# Mutating an antibody against a CHY-type domain-containing protein

Target, a CHY-type domain-containing protein: MVTVYGAVVDSATRCVHYHTDVDIIAIKFKCCGRYFPCFQCHNEERGHEVERWNWKDLENEEVVLCGSCKKELTFSEYNDGQAQCKFCSAQFNPKCALHYDLYFDLKKETQ

Starting antibody Fv, with heavy (HC) and light (LC) chains each numbered sequentially: VH: EVQLVESGGGLMRPGGSLKLSCAASGFTFSENAMSWVRQTPEKRLEWVAYITRGGDFQYYADTEKGRFTISRDNAKNTLYLQLSSLKIEDTAMYYCVRVDFDDPFIEYWGQGTSVTVSS VL: DIKMTQSPSSMYASLGERVTFTCKASQDIVNFISWFQQRPGKSPKTLIYRNSELLDGVPSRFSGSGSGQDYSLTISSLEYEDMGVYFCLQDLALRDTFGGGTKLELK

Backbone model:
């Protein structure tokens, strides 16, 4: 059972900041290893600097939780799914992609 | 007061290249995602591209098929669109667009810059 | 891609009338619809996002409604400055698509 932190308002991981029918993911923050529904939920509870996931870390980490079926996804599984859960086909908010800078640093490193 | 001022449009021949610029003022540019939207001579609106506030992620419409590159310079408060391999159907008014940070939607439109591609 | 169909392509109305624009999506867009106004010779202006959320500075006579595939923009009492073309946009998909627009002319 995966715990979701922050100002969660229902079991599908909607929060006080984002709660449309499609706001049903939580994101694992590298800096604390915890799932929060959004960047603002993390910052209101933790109060520390966000450390973004790098490209190499994302290859081997599950970083997105589907609020519908409770399965964890890697960034690739989430991002390649065209805003749908690969496991249960639940519709995600595709505009989350415009917030990726808050969570992920995908610039490829030679090191 | 929010201002978005596009420039760099002009008359081009097919196969040419052109770089559009958008000077932003009146808000903290680095805190918003940005977009380009174009309006054809037939007055149809077409989304072209999005870029995230940090510039790390870019998303494009299929119609340009890798011919366009969106970029930004947050130190200069400037958004760019590089148009390459221009076609006649790329003729349009190109608008710089501010995207709302919290709930990403097309929020504020610039003045537009005109691109005409003809033989 | 999600197709947005606006009809009619143009309409006439008198000052003070209630005017309704319609937009149909090719699939359920979960209220991810925005409405824009383009006055003659001007760039577009965003009126409404997320179906019913009015941007600051947009007159309260504008409202959005609908659900699923069927959405409407309503002007409760038409004013002279409301002349122009009205566009809808779906932004449920990251690949946004606009309707073809409806031109509003004064009778």
């Amino acid at each position: 059972m995966v715990t979701v932190y922050g100002a969660v308002v229902d079991s599908a991981t909607r929060c006080v900041h984002y709660h449309t029918d499609v706001d049903i993911i939580a994101i694992k923050f590298k800096c604390c290893g915890r799932y929060f529904p959004c960047f603002q939920c993390h910052n209101e509870e933790r109060g520390h600097e966000v450390e973004r996931w790098n490209w190499k870390d994302l290859e081997n980490e599950e970083v997105v939780l589907c609020g519908s079926c409770k399965k964890e996804l890697t960034f690739s599984e989430y991002n390649d799914g065209q805003a749908q859960c690969k496991f249960c086909s639940a519709q995600f908010n595709p505009k989350c992609a415009l917030h990726y800078d808050l969570y992920f640093d995908l610039k490829k490193e030679t090191q | 007061e929010v201002q978005l001022v596009e420039s760099g449009g002009g008359l081009m021949r097919p196969g040419g290249s052109l770089k559009l610029s958008c000077a932003a003022s009146g808000f903290t540019f680095s805190e918003n995602a940005m977009s380009w939207v174009r309006q054809t001579p037939e007055k149809r609106l077409e989304w072209v591209a999005y870029i995230t506030r940090g510039g790390d992620f870019q998303y494009y419409a299929d119609t340009e098929k890798g011919r366009f590159t969106i970029s930004r310079d947050n130190a200069k408060n400037t958004l760019y669109l590089q148009l390459s391999s221009l076609k006649i159907e790329d003729t349009a008014m190109y608008y710089c667009v501010r995207v709302d940070f919290d709930d990403p939607f097309i929020e504020y439109w610039g003045q537009g810059t005109s691109v005409t591609v003809s033989s | 891609d999600i197709k947005m169909t606006q009809s009619p392509s143009s309409m006439y109305a008198s000052l003070g009338e209630r005017v309704t624009f319609t937009c149909k999506a090719s699939q359920d867009i979960v209220n991810f619809i925005s409405w824009f106004q383009q006055r003659p010779g001007k760039s577009p202006k965003t009126l409404i996002y997320r179906n019913s959320e009015l941007l600051d500075g947009v007159p309260s006579r504008f409202s959005g409604s609908g659900s699923g595939q069927d959405y409407s923009l309503t002007i409760s009492s038409l004013e002279y400055e409301d002349m122009g073309v009205y566009f809808c946009l779906q932004d449920l998909a990251l690949r946004d698509t606009f309707g073809g627009g409806t031109k509003l002319e004064l009778k």

All structures here, and every effect of a mutation on binding, are computed rather than measured.

## Trial 1: HC D102N

What happens when this CDR-H3 aspartate loses its charge?

Prediction: Predicted affinity holds about steady, and the starting design remains the parent. Asparagine keeps the backbone hydrogen bond to target Y18, which suggests that the charge matters little.

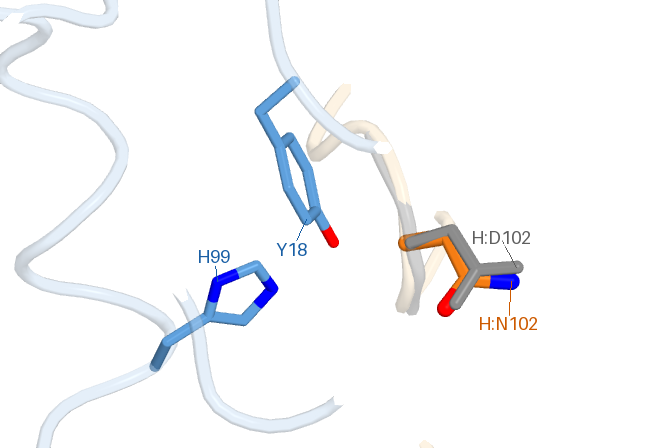
HC D102N, with the old side chain in gray, the new one in orange, and target Y18 and H99 in blue. The close-ups each come from a single predicted structure, whose polar contacts are dashed; the discussion ignores those that don't recur across predictions.

## Trial 2: HC G54N/D102H, LC V30I/L92F

How do larger side chains in CDR-H2, H3, L1 and L3 fare together?

Prediction: This is a better predicted binder, and it becomes the parent. HC N54 and H102 retain backbone hydrogen bonds to target D101 and Y18, respectively, and now also pack against them. LC F92 rests on target Q91, which leucine only grazes, while LC I30 eases away from target D21. Added packing may explain the gain, but no single mutation can take the credit.

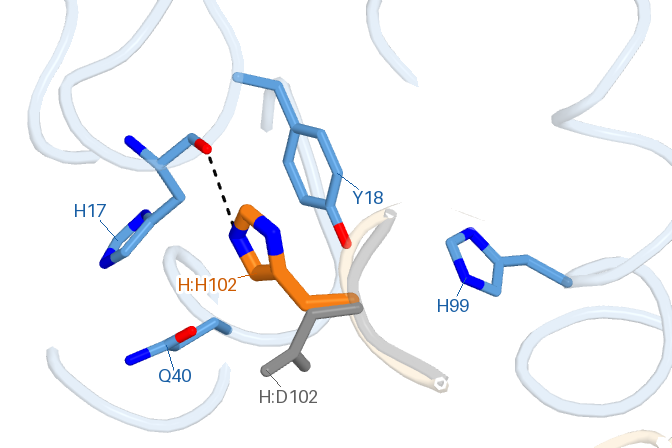
HC D102H with target H17, Y18, Q40 and H99.

## Trial 3: HC G55S/F105Y, LC I30V/D91R

What follows from adding HC hydroxyls, restoring LC valine and reversing a CDR-L3 charge?

Prediction: Predicted affinity decreases sharply, so the parent stays. No reliable binding pose emerges. In the parent, LC D91 lies near target K95, so arginine might repel that lysine, although the other mutations could also be responsible.

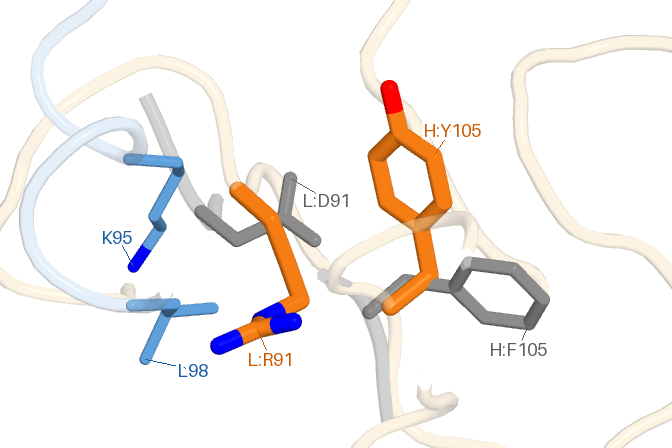
LC D91R and HC F105Y with target K95 and L98.

## Trial 4: HC N54Y/F57L/P104L, LC F92L

What if a CDR-H2 tyrosine arrives alongside leucines in three loops?

Prediction: The variant scores below the parent and is set aside. HC Y54 gains packing against target R52, and HC L104 keeps proline's partners. However, HC L57 loses target D101 and LC L92 loses target Q91. Removing those two aromatic rings may outweigh what tyrosine adds.

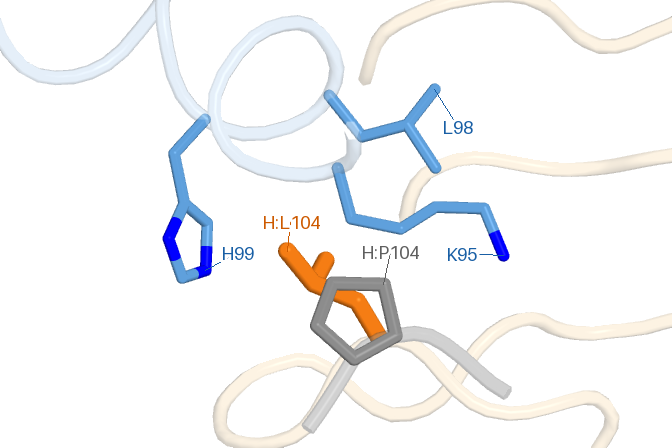
HC P104L with target K95, L98 and H99.

## Trial 5: HC R53K

Does it matter which basic residue occupies this CDR-H2 position?

Prediction: Modelled binding is essentially unchanged, and the parent keeps arginine. Either residue hydrogen-bonds to target D101 through its backbone, which probably explains the tolerance.

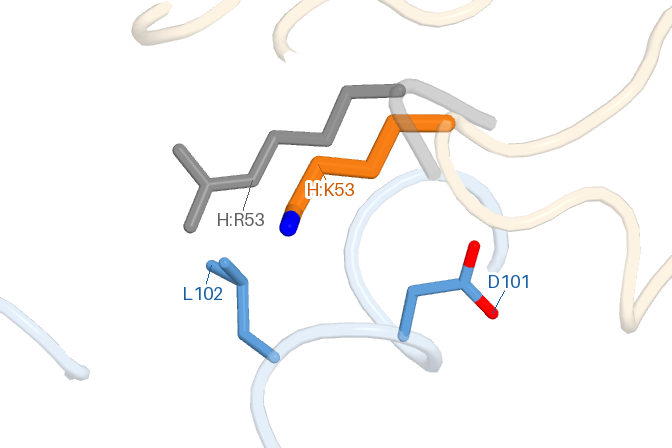
HC R53K with target D101 and L102.

## Trial 6: HC Y50E/F57V/P104V, LC I30V

How does the design respond to a CDR-H2 glutamate and three valines?

Prediction: The combination is predicted to diminish binding greatly and is dropped. HC E50 still meets target L98, and HC V104 keeps proline's contacts. HC V57, though, loses phenylalanine's hold on target Y100, D101 and L106, while HC T52 separates from D101. Valine may be too short to cover this patch, but its effect is not isolated.

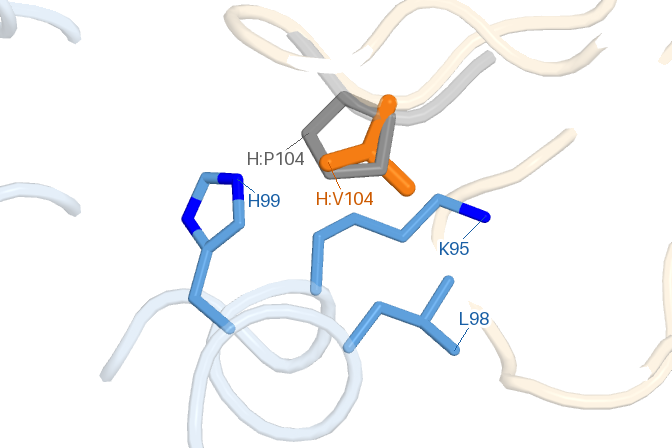
HC P104V with target K95, L98 and H99.

## Trial 7: HC Y50Q/N54M, LC I30V/F32V

What comes of glutamine and methionine in CDR-H2, paired with valines in CDR-L1?

Prediction: This is a much poorer predicted binder, and the parent stands. The variant cannot be placed on the target with confidence, so any explanation is tentative. It gives up the rings of HC Y50 and LC F32, which in the parent cover the hydrophobic target residues L98 and V22.

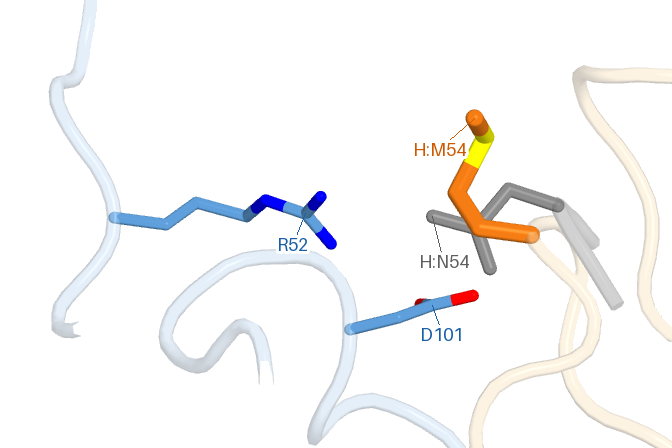
HC N54M with target R52 and D101.

## Trial 8: HC N54A/P104L, LC F32Y/I33V

Where do three aliphatic substitutions and a CDR-L1 tyrosine leave the design?

Prediction: It scores far below the parent, which is retained. HC A54 keeps its backbone bond to target D101 but loses asparagine's packing. LC Y32 trades target V22 for contact with T20 and a hydrogen bond to N93. HC L104 preserves proline's contacts, and LC position 33 stays off the interface. Lost packing is a plausible cause, though the mutations cannot be disentangled.

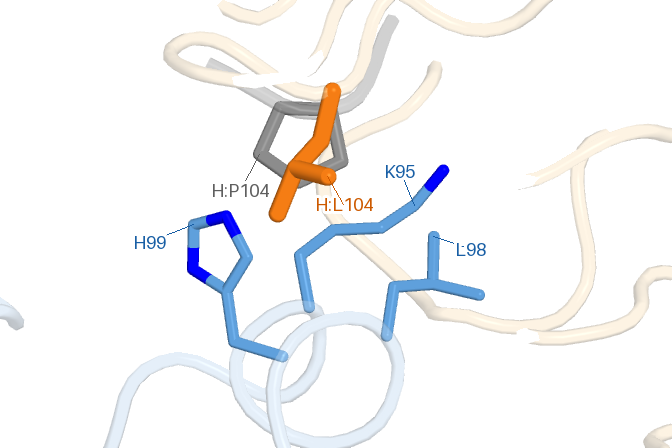
HC P104L beside target K95, L98 and H99.

## Trial 9: HC P104I

What does replacing this CDR-H3 proline do on its own?

Prediction: The variant scores about level with the parent, so proline stays. Isoleucine lies against the same target residues, K95, L98 and H99, and LC A93 gains a backbone hydrogen bond to K95. Proline's ring therefore seems dispensable, although leucine and valine have not been tested alone.

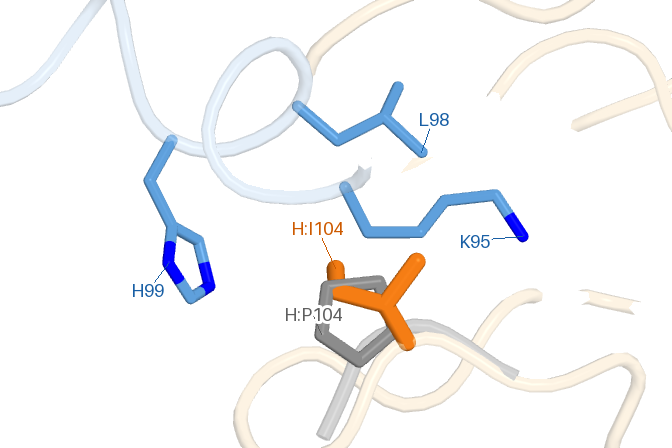
HC P104I with target K95, L98 and H99.

## Trial 10: HC T52K

What is the effect of a long, positive side chain at this CDR-H2 site?

Prediction: Predicted affinity decreases steeply, and threonine is kept. In the parent it nestles against target L98 and D101 and hydrogen-bonds to the latter. The variant yields no trustworthy pose. Lysine may simply be too long for the space, despite the opposite charge nearby.

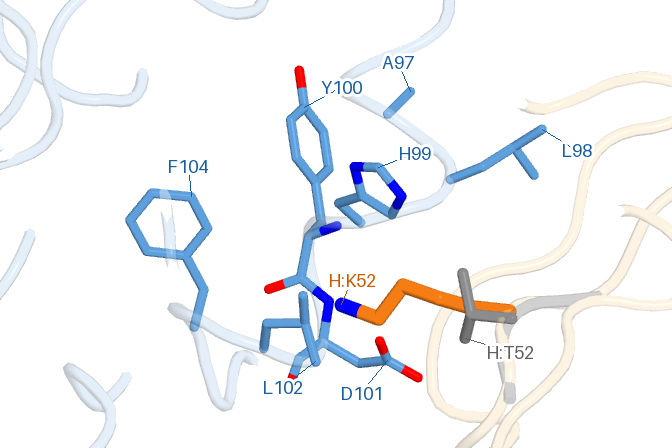
HC T52K laid onto the parent's pose, with target A97 through L102 and F104.

## Trial 11: HC F57R

How does arginine compare with phenylalanine in CDR-H2?

Prediction: Arginine makes a far poorer predicted binder and is not adopted. It still reaches target Y100 and L106 and adds a salt bridge to E109, but both it and HC T52 lose their packing against target D101. A flat ring appears to suit this largely nonpolar patch better than a flexible, charged chain.

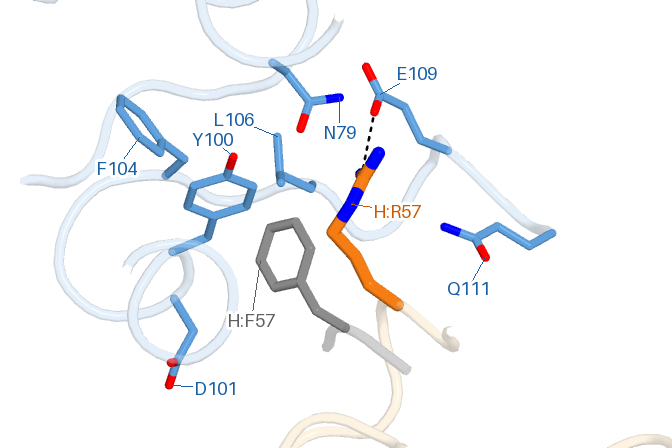
HC F57R with target residues including Y100, D101, L106 and E109.

## Trial 12: HC D56W/F57Y, LC F92S/A93D

What if CDR-H2 takes larger aromatics while CDR-L3 becomes more polar?

Prediction: Predicted affinity hardly moves, and the parent carries on. HC W56 replaces salt bridges to target R52 and K107 with packing, and removes a negative charge near target D105. HC Y57 keeps the ring's contacts and adds hydrogen bonds to the target backbone at F104 and L106. LC S92 loses target Q91, and LC D93 has no stable partner. Gains and losses may be cancelling.

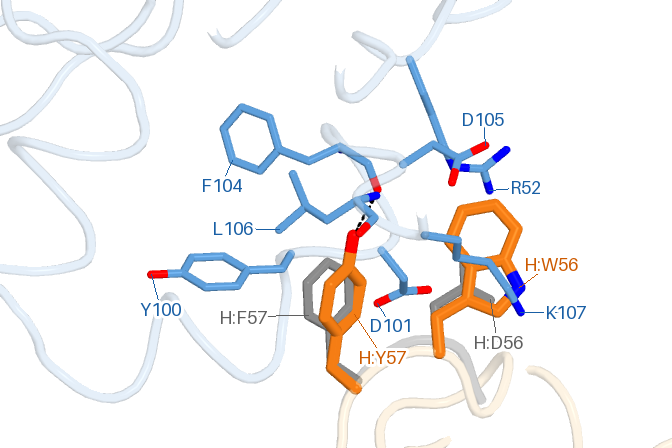
HC D56W/F57Y with target R52, Y100, D101 and F104 through K107.

## Trial 13: HC Y59R

What happens when this CDR-H2 tyrosine becomes arginine?

Prediction: The two are comparable predicted binders, and tyrosine remains. Tyrosine sits against target A97 and L98 and hydrogen-bonds to the A97 backbone, whereas arginine bonds to the backbone of target P94. That substitute bond may offset the lost contacts.

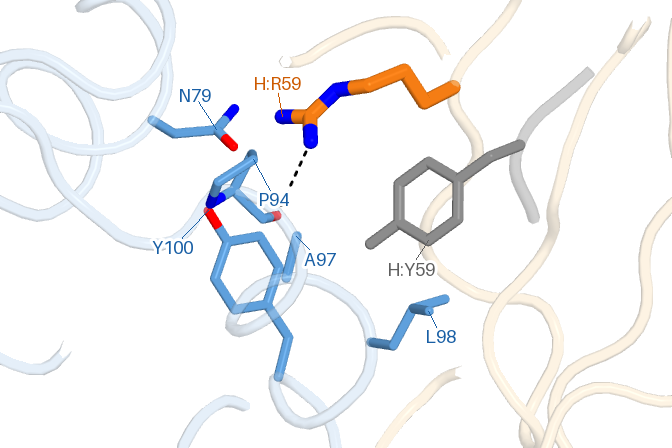
HC Y59R with target N79, P94, A97, L98 and Y100.

## Trial 14: HC A33V

What does a little more hydrophobic bulk do in CDR-H1?

Prediction: Predicted affinity increases, and this variant becomes the parent. Alanine has no lasting contact, but valine reaches target L98, probably burying it more fully. Elsewhere, LC F92 gains target V22 and P94, and the LC A93 backbone bonds to target K95. HC T52 loses its hydrogen bond to target D101, so that bond appears nonessential.

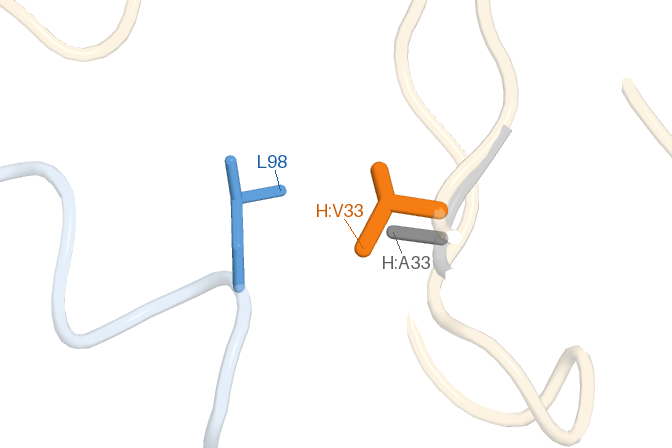
HC A33V with target L98.

## Trial 15: LC F92N

How does a small polar amide fare in place of this CDR-L3 ring?

Prediction: The mutation is predicted to diminish binding severely, so phenylalanine stays. The ring spans target V22, Q91 and P94, whereas asparagine merely brushes P94. LC D91 and A93 also lose backbone bonds to target K95, although D91 gains a salt bridge to it. In this parent, the ring seems to help seat the loop.

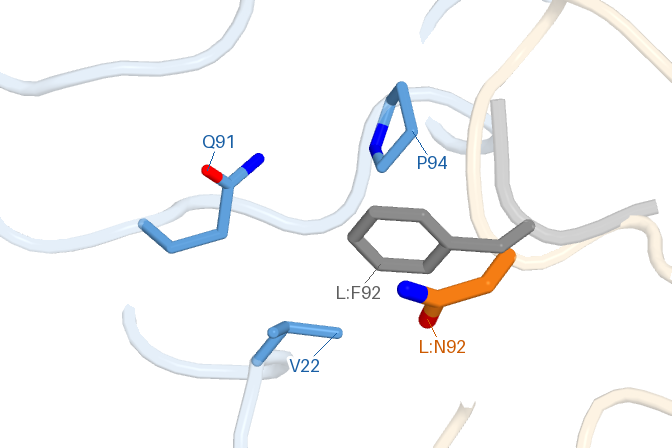
LC F92N with target V22, Q91 and P94.

## What this target wants from a binder

The best design comes from trial 14. It carries HC A33V/G54N/D102H and LC V30I/L92F, and is a far better predicted binder than the start.

Final sequence: VH: EVQLVESGGGLMRPGGSLKLSCAASGFTFSENVMSWVRQTPEKRLEWVAYITRNGDFQYYADTEKGRFTISRDNAKNTLYLQLSSLKIEDTAMYYCVRVDFHDPFIEYWGQGTSVTVSS VL: DIKMTQSPSSMYASLGERVTFTCKASQDIINFISWFQQRPGKSPKTLIYRNSELLDGVPSRFSGSGSGQDYSLTISSLEYEDMGVYFCLQDFALRDTFGGGTKLELK

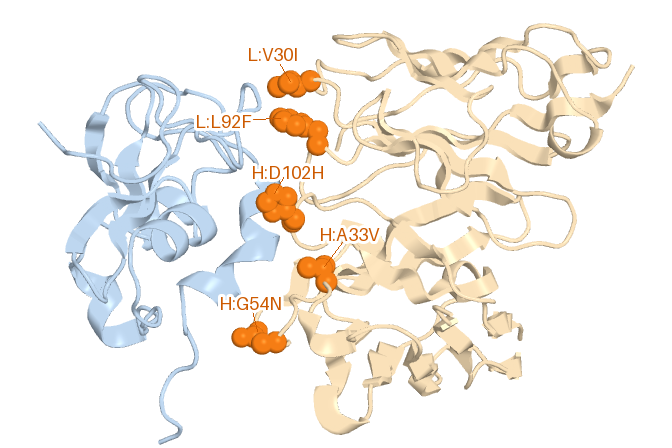
The final complex, with the target pale blue, the binder pale orange and the mutated side chains as orange spheres.

The predictions favor close packing around the target's helical stretch from P94 to L102. HC V33, Y50, T52, Y59 and P104, together with LC L94, surround target L98, and the modest hydrophobic step to valine at HC 33 is the only gain traced to a single mutation. Polar contacts frame this core: the CDR-H2 backbone meets target D101, HC H102 meets target Y18, and LC D96 pairs with target K95.

They also favor aromatic rings at HC 57, against target Y100, D101 and L106, and at LC 92, against target V22, Q91 and P94. Serine at LC 92 is tolerated in one combination, so that preference may depend on context. HC 53, 59, 102 and 104 accept lysine, arginine, asparagine and isoleucine, respectively, with little predicted change.

The mutations the predictions most clearly disfavor are HC T52K, HC F57R and LC F92N. Shrinking HC F57, replacing HC Y50 or LC F32, and reversing the charge of LC D91 also look unfavorable, though that evidence comes only from combined mutations.